# Fitting a minibinder to a penicillinase repressor

How does a small protein grip a surface where charged side chains lie among nonpolar ones? Covering nonpolar groups is favorable, but burying a charge costs its hydration unless a partner compensates. This is the problem posed by our target, a penicillinase repressor from Halobacteria, or possibly one domain of it.

Target sequence: MDKYHDEQLYDILSARAKWGLNEDVITDDQLYRIADAAGGDARLAIGILRTAAGKADRENHERITDDILLGAAKDARAQIKQKSLDSLTPHQRVVYDIVREHGPVGPSEIHERYSEAVDDPRTKRTVRAYLSKMTQYNLLEADGSSRDREYTAIDQPSPTLAE

Starting binder: HKIFKYYKGEDAVEILDEYFEELGNSEQGYEFQQEYAKMLKNGPTEEDFKKLEEKLKKALEEQQ

A model of the two together, with the target as the first chain:
Amino acid sequence: MDKYHDEQLYDILSARAKWGLNEDVITDDQLYRIADAAGGDARLAIGILRTAAGKADRENHERITDDILLGAAKDARAQIKQKSLDSLTPHQRVVYDIVREHGPVGPSEIHERYSEAVDDPRTKRTVRAYLSKMTQYNLLEADGSSRDREYTAIDQPSPTLAE
Amino acid sequence: HKIFKYYKGEDAVEILDEYFEELGNSEQGYEFQQEYAKMLKNGPTEEDFKKLEEKLKKALEEQQ
Repeated sequence: MDKYHDEQLYDILSARAKWGLNEDVITDDQLYRIADAAGGDARLAIGILRTAAGKADRENHERITDDILLGAAKDARAQIKQKSLDSLTPHQRVVYDIVREHGPVGPSEIHERYSEAVDDPRTKRTVRAYLSKMTQYNLLEADGSSRDREYTAIDQPSPTLAE
Repeated sequence: HKIFKYYKGEDAVEILDEYFEELGNSEQGYEFQQEYAKMLKNGPTEEDFKKLEEKLKKALEEQQ
């Protein structure tokens, strides 16, 4: 992860916390932990902050405790993943499901299976763009060089053991 | 309120965050996030929130 990327997430979080939360509700250390945990995903970073502040408020805390922050990170991650999945078009969802079922899997096999599963299949170039979008949304992880590129679906740990 | 400031614009914040989620992690989304952070640091007014909301709406319409 690019160091400047984490600092950008921190700046976003710090501005929101300073404006919207009372003093001493959240520490700079906690904000950096959110930025690091978000892994470059601003939606996740903001979601963690919002979830943590809301939980602390509902439970009548005076500040965001570390336990609240940990639970908020798990909850926000699950919510963001579900929203990302819901944003996929039908063709994109077919591509995602293929990677989930057959990963690690390369682009040629993905396109082959996708073309058999849909009417009016899109080109290999378009499907590669779908894979890039889903990687940007942290639904997929890409591994390997461009010739040996393989994709896997990013599965989240079950929250039931932590909650 | 011990967590949230007494007079915060909570509905406006939620609306903006929904639009940011729809923009995703795109370069345009990050540019708007930086604009929003600067706005918040400068003591935003209700009009500032409305102006940003309209910019986000336009950006989302152009993507669709």

The binder has 64 residues, with an extended N-terminal segment followed by three helices. All structures and binding effects here are computed predictions, and experiments might show something different. Each mutant makes one replacement in the parent sequence, meaning the best design so far.

## 1. Y36D

Binder Tyr36, in helix 2, lies against target Arg16. With aspartate here, the mutant scores far below the parent sequence and has no reliable pose. An acid near arginine looks attractive, but aspartate is probably too short to replace the ring's packing, and it favors helices less.

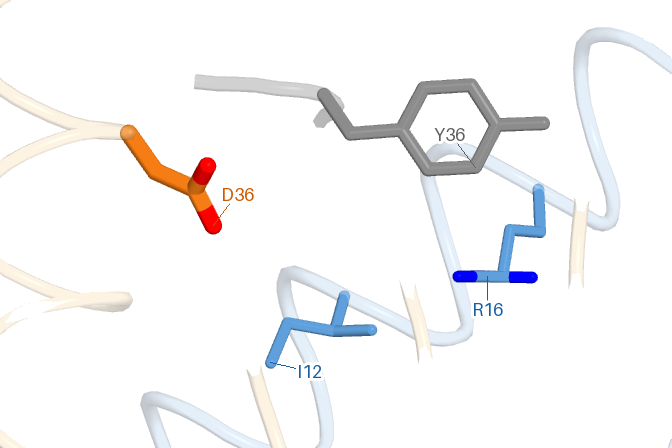
Y36D overlaid on the parent pose, with the old side chain gray, the new one orange, and target Ile12 and Arg16 blue. Dashes in these pictures mark polar contacts in a single prediction; the text follows the consensus of the predictions, so the two can differ.

## 2. Q33F

Gln33, also in binder helix 2, touches target Ile12 and hydrogen-bonds to Arg16. Phenylalanine drops the design far below the parent sequence. No trustworthy complex emerges, plausibly because the ring is bulkier and cannot supply that hydrogen bond.

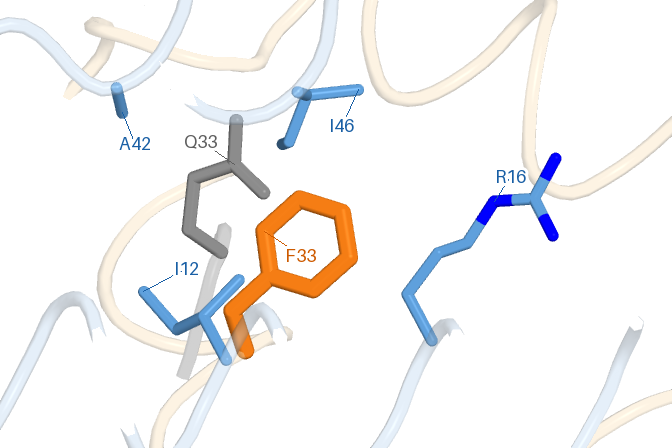
Q33F beside target Ile12, Arg16, Ala42 and Ile46.

## 3. S26V

At the start of helix 2, binder Ser26 only grazes target Gln136. The valine mutant scores above the parent sequence and takes its place.

Val26 contacts target Asp41, Gln136, Tyr137 and Asn138, and forms a backbone hydrogen bond with Gln136. Binder Asn25 also switches its hydrogen bonding from target Asp41 and Ala42 to Gln136. A compact nonpolar side chain seems to seat this end of the helix better.

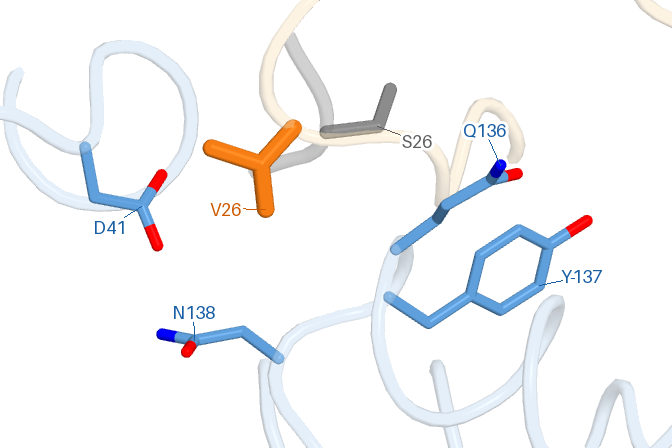
S26V near target Asp41, Gln136, Tyr137 and Asn138, with the old binder overlaid on the new pose.

## 4. Y30M

Binder Tyr30, in helix 2, touches target His5, Gln8, Leu9 and Ala42 and hydrogen-bonds to Gln8. Methionine scores above it, so Y30M joins S26V in the parent sequence. Met30 rests on target Gln8, Leu9 and Gly40. Its flexible chain may fit well enough to outweigh the lost hydrogen bond.

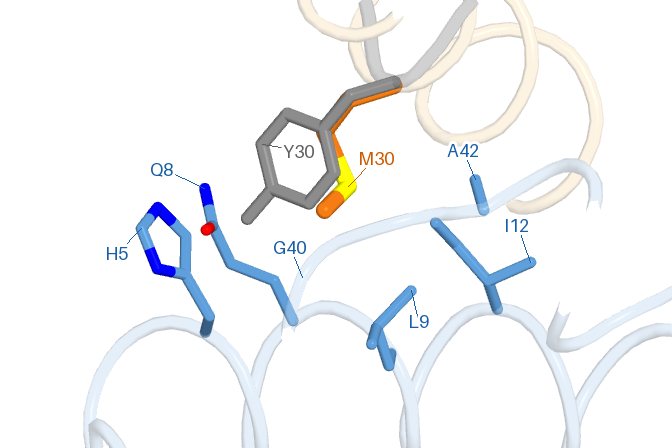
Y30M among target His5, Gln8, Leu9, Gly40 and Ala42.

## 5. Y6N

Tyr6, in the binder's N-terminal segment, has no lasting contact with the target. The asparagine mutant scores level with the parent sequence and is not kept. Asn6 finds no partner either, which likely explains the tie.

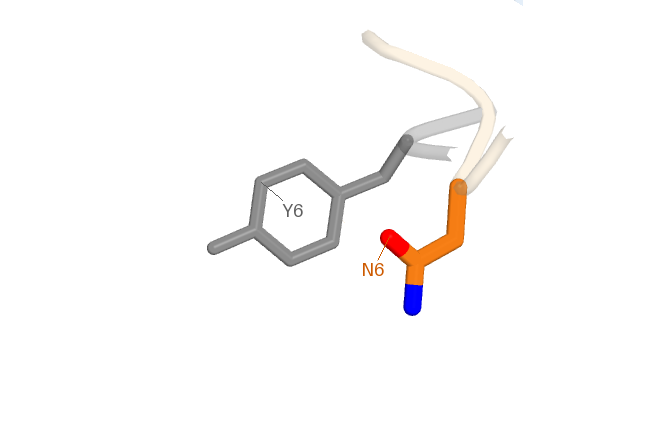
Y6N, with no target residue near enough to draw.

## 6. V26N

Binder Val26 now rests on target Asp41 and Tyr137, keeping its backbone bond to Gln136. Asparagine puts the mutant below the parent sequence. Asn26 merely brushes Gln136, and the backbone bond passes to binder Asn25. A polar amide apparently cannot reproduce valine's packing.

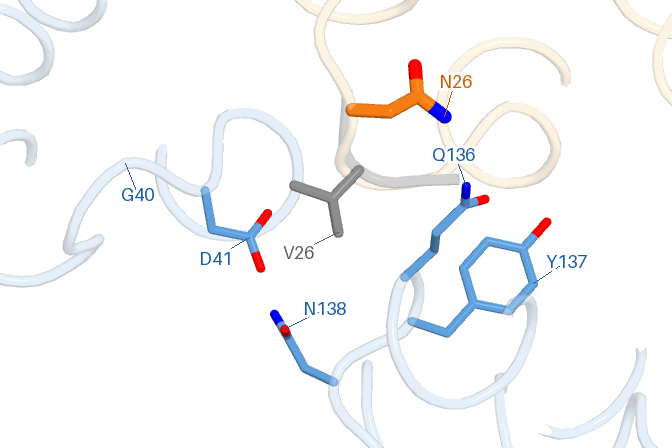
V26N beside target Asp41, Gln136, Tyr137 and Asn138.

## 7. E21M

In helix 1, binder Glu21 forms a salt bridge with target Arg50, touches Lys83 and bonds through its backbone to Arg43. The methionine mutant scores below the parent sequence. Met21 lies against target Arg43 and Ile46 in a shifted pose, but this packing seems not to repay the lost charge pair.

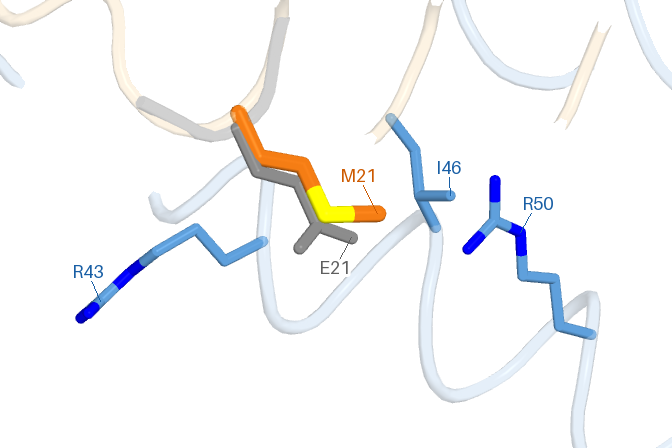
E21M near target Arg43, Ile46 and Arg50, with the old binder overlaid on the new pose.

## 8. V13A

Binder Val13, in helix 1, skims target Arg16 and Trp19. Alanine scores about the same, and the parent sequence stands. Ala13 makes no persistent contact, suggesting that valine's light touch contributes little.

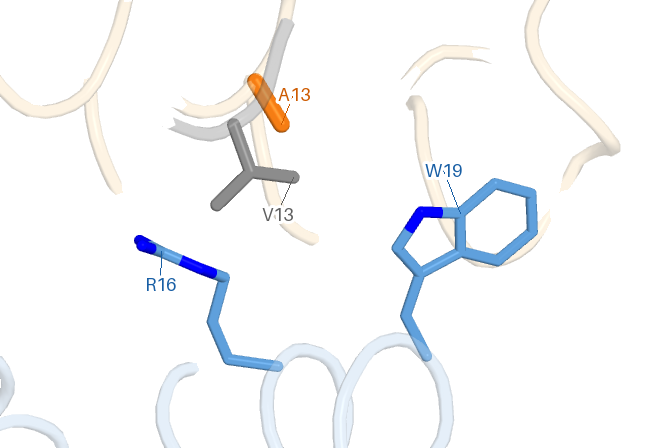
V13A beside target Arg16 and Trp19.

## 9. E21P

Proline now replaces binder Glu21, the partner of target Arg43, Arg50 and Lys83. The result falls far below the parent sequence, without a dependable pose. Proline removes the charge and lacks a backbone amide hydrogen, so it probably disturbs helix 1 as well.

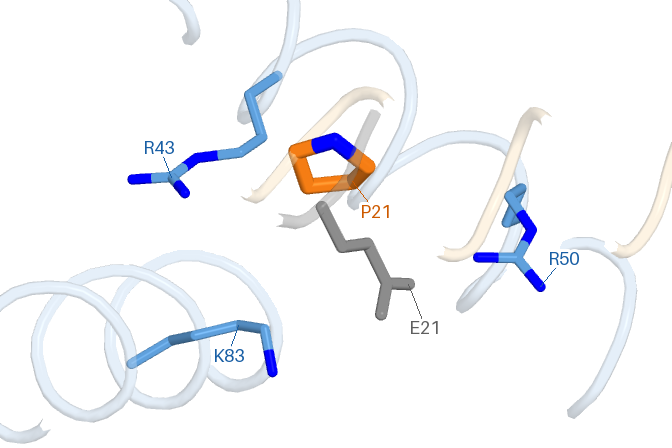
E21P overlaid on the parent pose, near target Arg43, Arg50 and Lys83.

## 10. G29A

Binder Gly29, within helix 2, scarcely reaches target Ala42. Alanine lifts the design above the parent sequence, and G29A is carried forward with S26V and Y30M.

Ala29 meets target Arg43. Binder Phe20 gains contact with target Arg43 and Ile46, while the backbone bond to Arg43 moves from binder Glu21 to Gly24. The added methyl may both fill a gap and steady the helix, since alanine favors helices much more than glycine does.

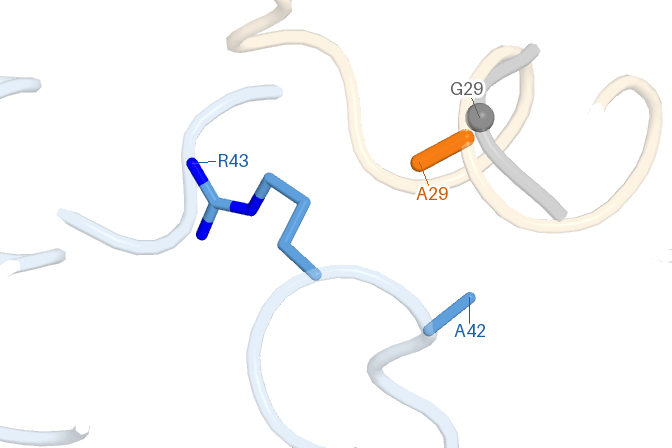
G29A beside target Ala42 and Arg43.

## 11. L40F

Late in helix 2, binder Leu40 nestles against target Arg16 and Trp19. Phenylalanine scores far below the parent sequence, and the binder cannot be placed with confidence. Although also nonpolar, the ring may have an unsuitable shape for this space.

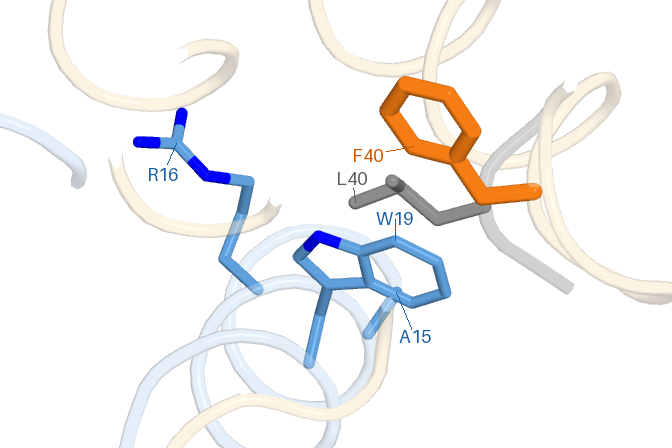
L40F overlaid on the parent pose, near target Ala15, Arg16 and Trp19.

## 12. F20L

Binder Phe20, in helix 1, covers target Ala42, Arg43 and Ile46. With leucine, the mutant comes in below the parent sequence. Leu20 holds no steady contact, so the ring's reach appears to matter here.

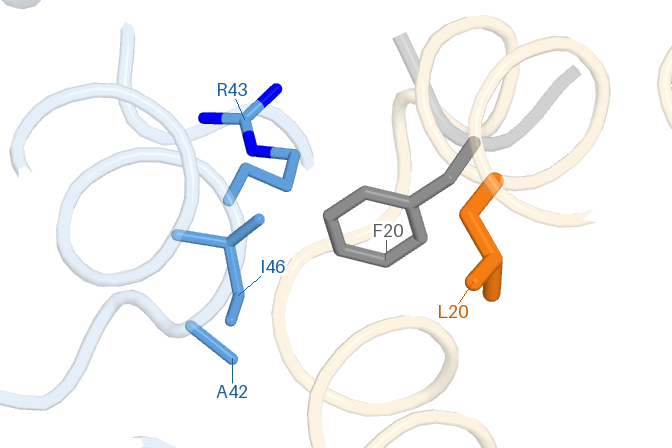
F20L beside target Ala42, Arg43 and Ile46.

## 13. G24L

Binder Gly24, in the loop after helix 1, hydrogen-bonds through its backbone to target Arg43. The leucine mutant roughly ties with the parent sequence and is not adopted. Leu24 keeps the bond and adds contacts with target Lys83, Ser84 and Tyr137. The contacts do not explain why this brings no gain.

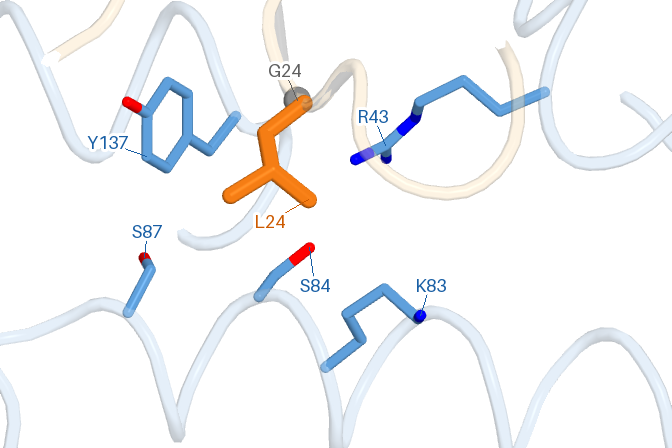
G24L among target Arg43, Lys83, Ser84 and Tyr137.

## 14. E21I

In the current parent sequence, binder Glu21 still pairs with target Arg50. Isoleucine scores far below it. Ile21 touches target Arg43, the pose shifts, and binder Phe20 loses its contact with that arginine. The missing charge is again a likely cause, perhaps compounded by β-branching, which helices tolerate less well.

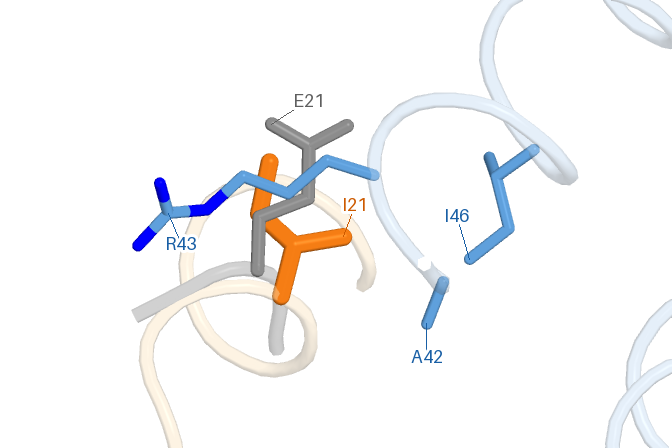
E21I near target Ala42, Arg43 and Ile46, with the old binder overlaid on the new pose.

## 15. L40I

Binder Leu40, lying on target Arg16 and Trp19, is exchanged for its isomer. This mutant lands far below the parent sequence and yields no convincing pose. Size is unchanged, so, together with L40F, the result suggests a need for leucine's particular shape.

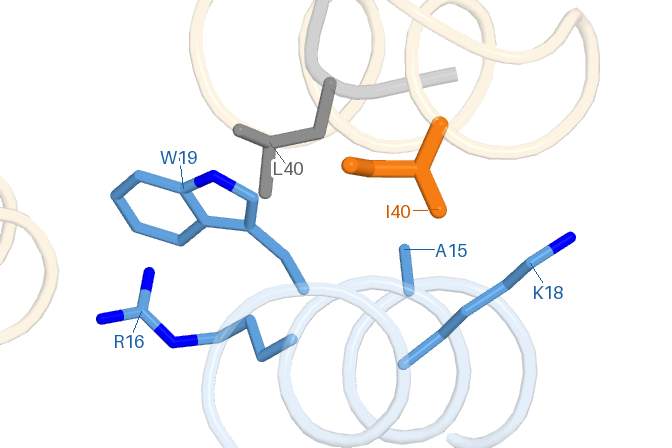
L40I beside target Ala15, Arg16, Lys18 and Trp19.

## 16. Q63H

Near the end of helix 3, binder Gln63 hydrogen-bonds to target Tyr137. Histidine scores far below the parent sequence. His63 has no stable partner, and binder Met30 trades target Gln8 for Ala42. The lost bond may contribute, though these changes hardly explain so large a drop.

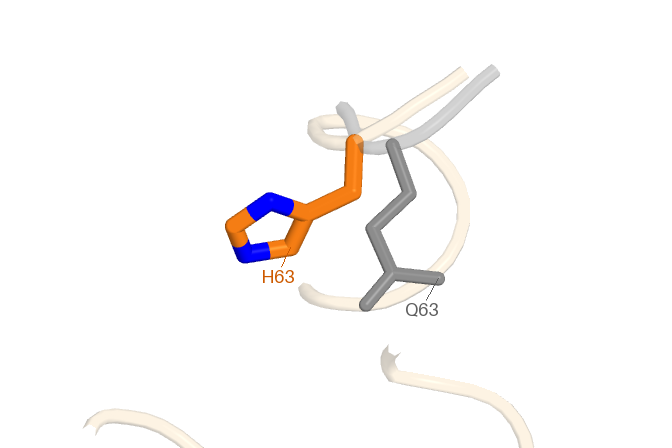
Q63H, with the old binder overlaid on the new pose and no target residue near enough to draw.

## 17. N25Y

From the loop before helix 2, binder Asn25 hydrogen-bonds to target Gln136. Tyrosine sends the design far below the parent sequence. Tyr25 bonds to target Arg43 and touches Gln136 and Tyr137, but binder Phe20 loses target Arg43 and Ile46, and binder Glu22 loses its salt bridge. The large ring seems to gain contacts at its neighbors' expense.

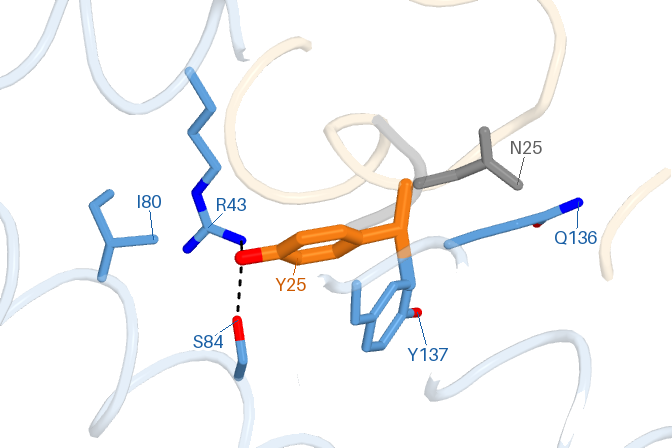
N25Y among target Arg43, Gln136 and Tyr137.

## 18. E22M

Binder Glu22, in helix 1, forms a salt bridge with target Lys83. The methionine mutant scores far below the parent sequence. Met22 makes no lasting contact, and binder Asp17, Phe20 and Met30 each lose some packing, suggesting that the charge pair helps position the binder.

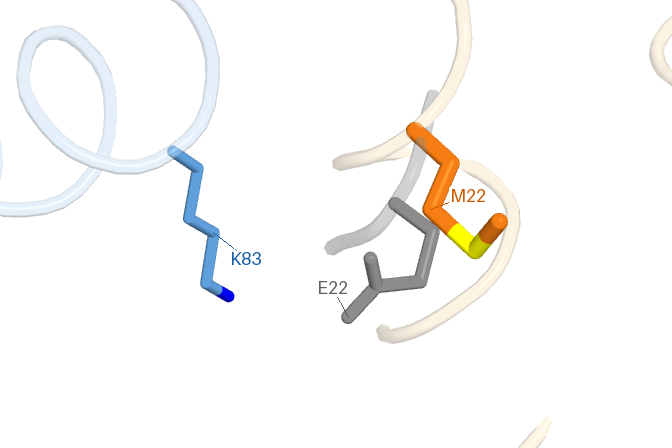
E22M beside target Lys83.

## 19. V26S

Binder Val26, touching target Asp41 and Asn138 and backbone-bonded to Gln136, reverts to serine. The mutant scores far below the parent sequence. Ser26 touches Gln136 without that bond, and binder Phe20 loses target Arg43 and Ile46. This supports the inference that valine helps seat the surrounding interface.

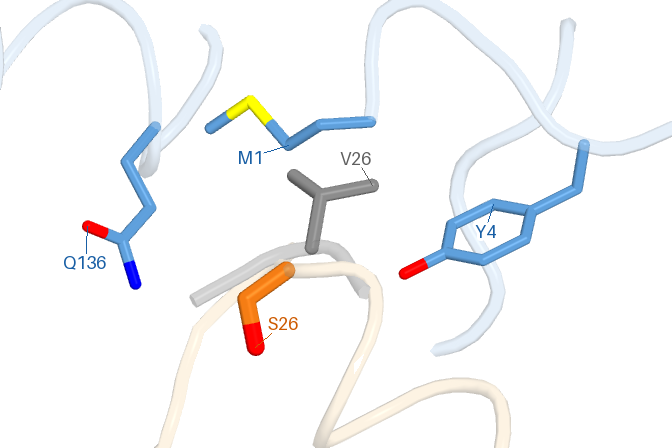
V26S near target Met1, Tyr4 and Gln136, with the old binder overlaid on the new pose.

## What this target wants from a binder

The best design is S26V+Y30M+G29A, from mutant 10. It scores far above the start, and its interface is predicted with confidence.

Final sequence: HKIFKYYKGEDAVEILDEYFEELGNVEQAMEFQQEYAKMLKNGPTEEDFKKLEEKLKKALEEQQ

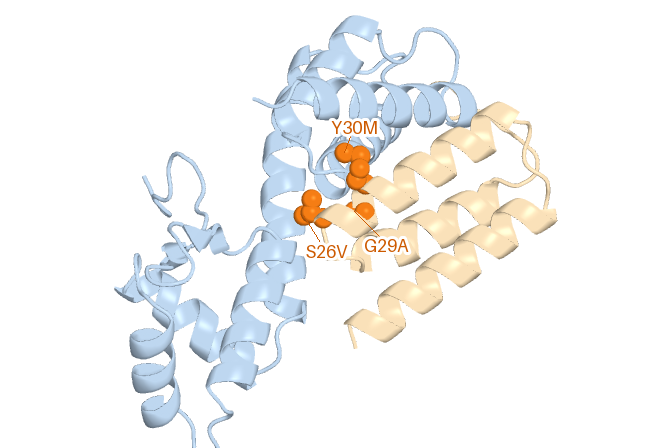
The final complex, with the target pale blue, the binder pale orange and side chains that differ from the start as orange spheres.

The predictions favor acids on binder helix 1 facing the target's basic residues: Glu21 for Arg50 and Glu22 for Lys83. Binder Asp17 pairs with target Arg16 and Arg50, and binder residues 1 to 5 run along the target loop around Asn22, though neither feature is tested by a replacement.

For packing, they favor closely fitted nonpolar side chains: aromatic Phe20 and small Ala29 against target Arg43, compact Val26 by target Asp41, flexible Met30 on target Leu9, Tyr36 on target Arg16, and Leu40 on target Trp19. They also favor keeping the binder amides Asn25, Gln33 and Gln63, which hydrogen-bond to target Gln136, Arg16 and Tyr137, respectively.

In the binder, the predictions argue against removing the charge at 21 or 22, placing serine or asparagine at 26, swapping those amides for rings, shortening the aromatics at 20 or 36, or reshaping the leucine at 40.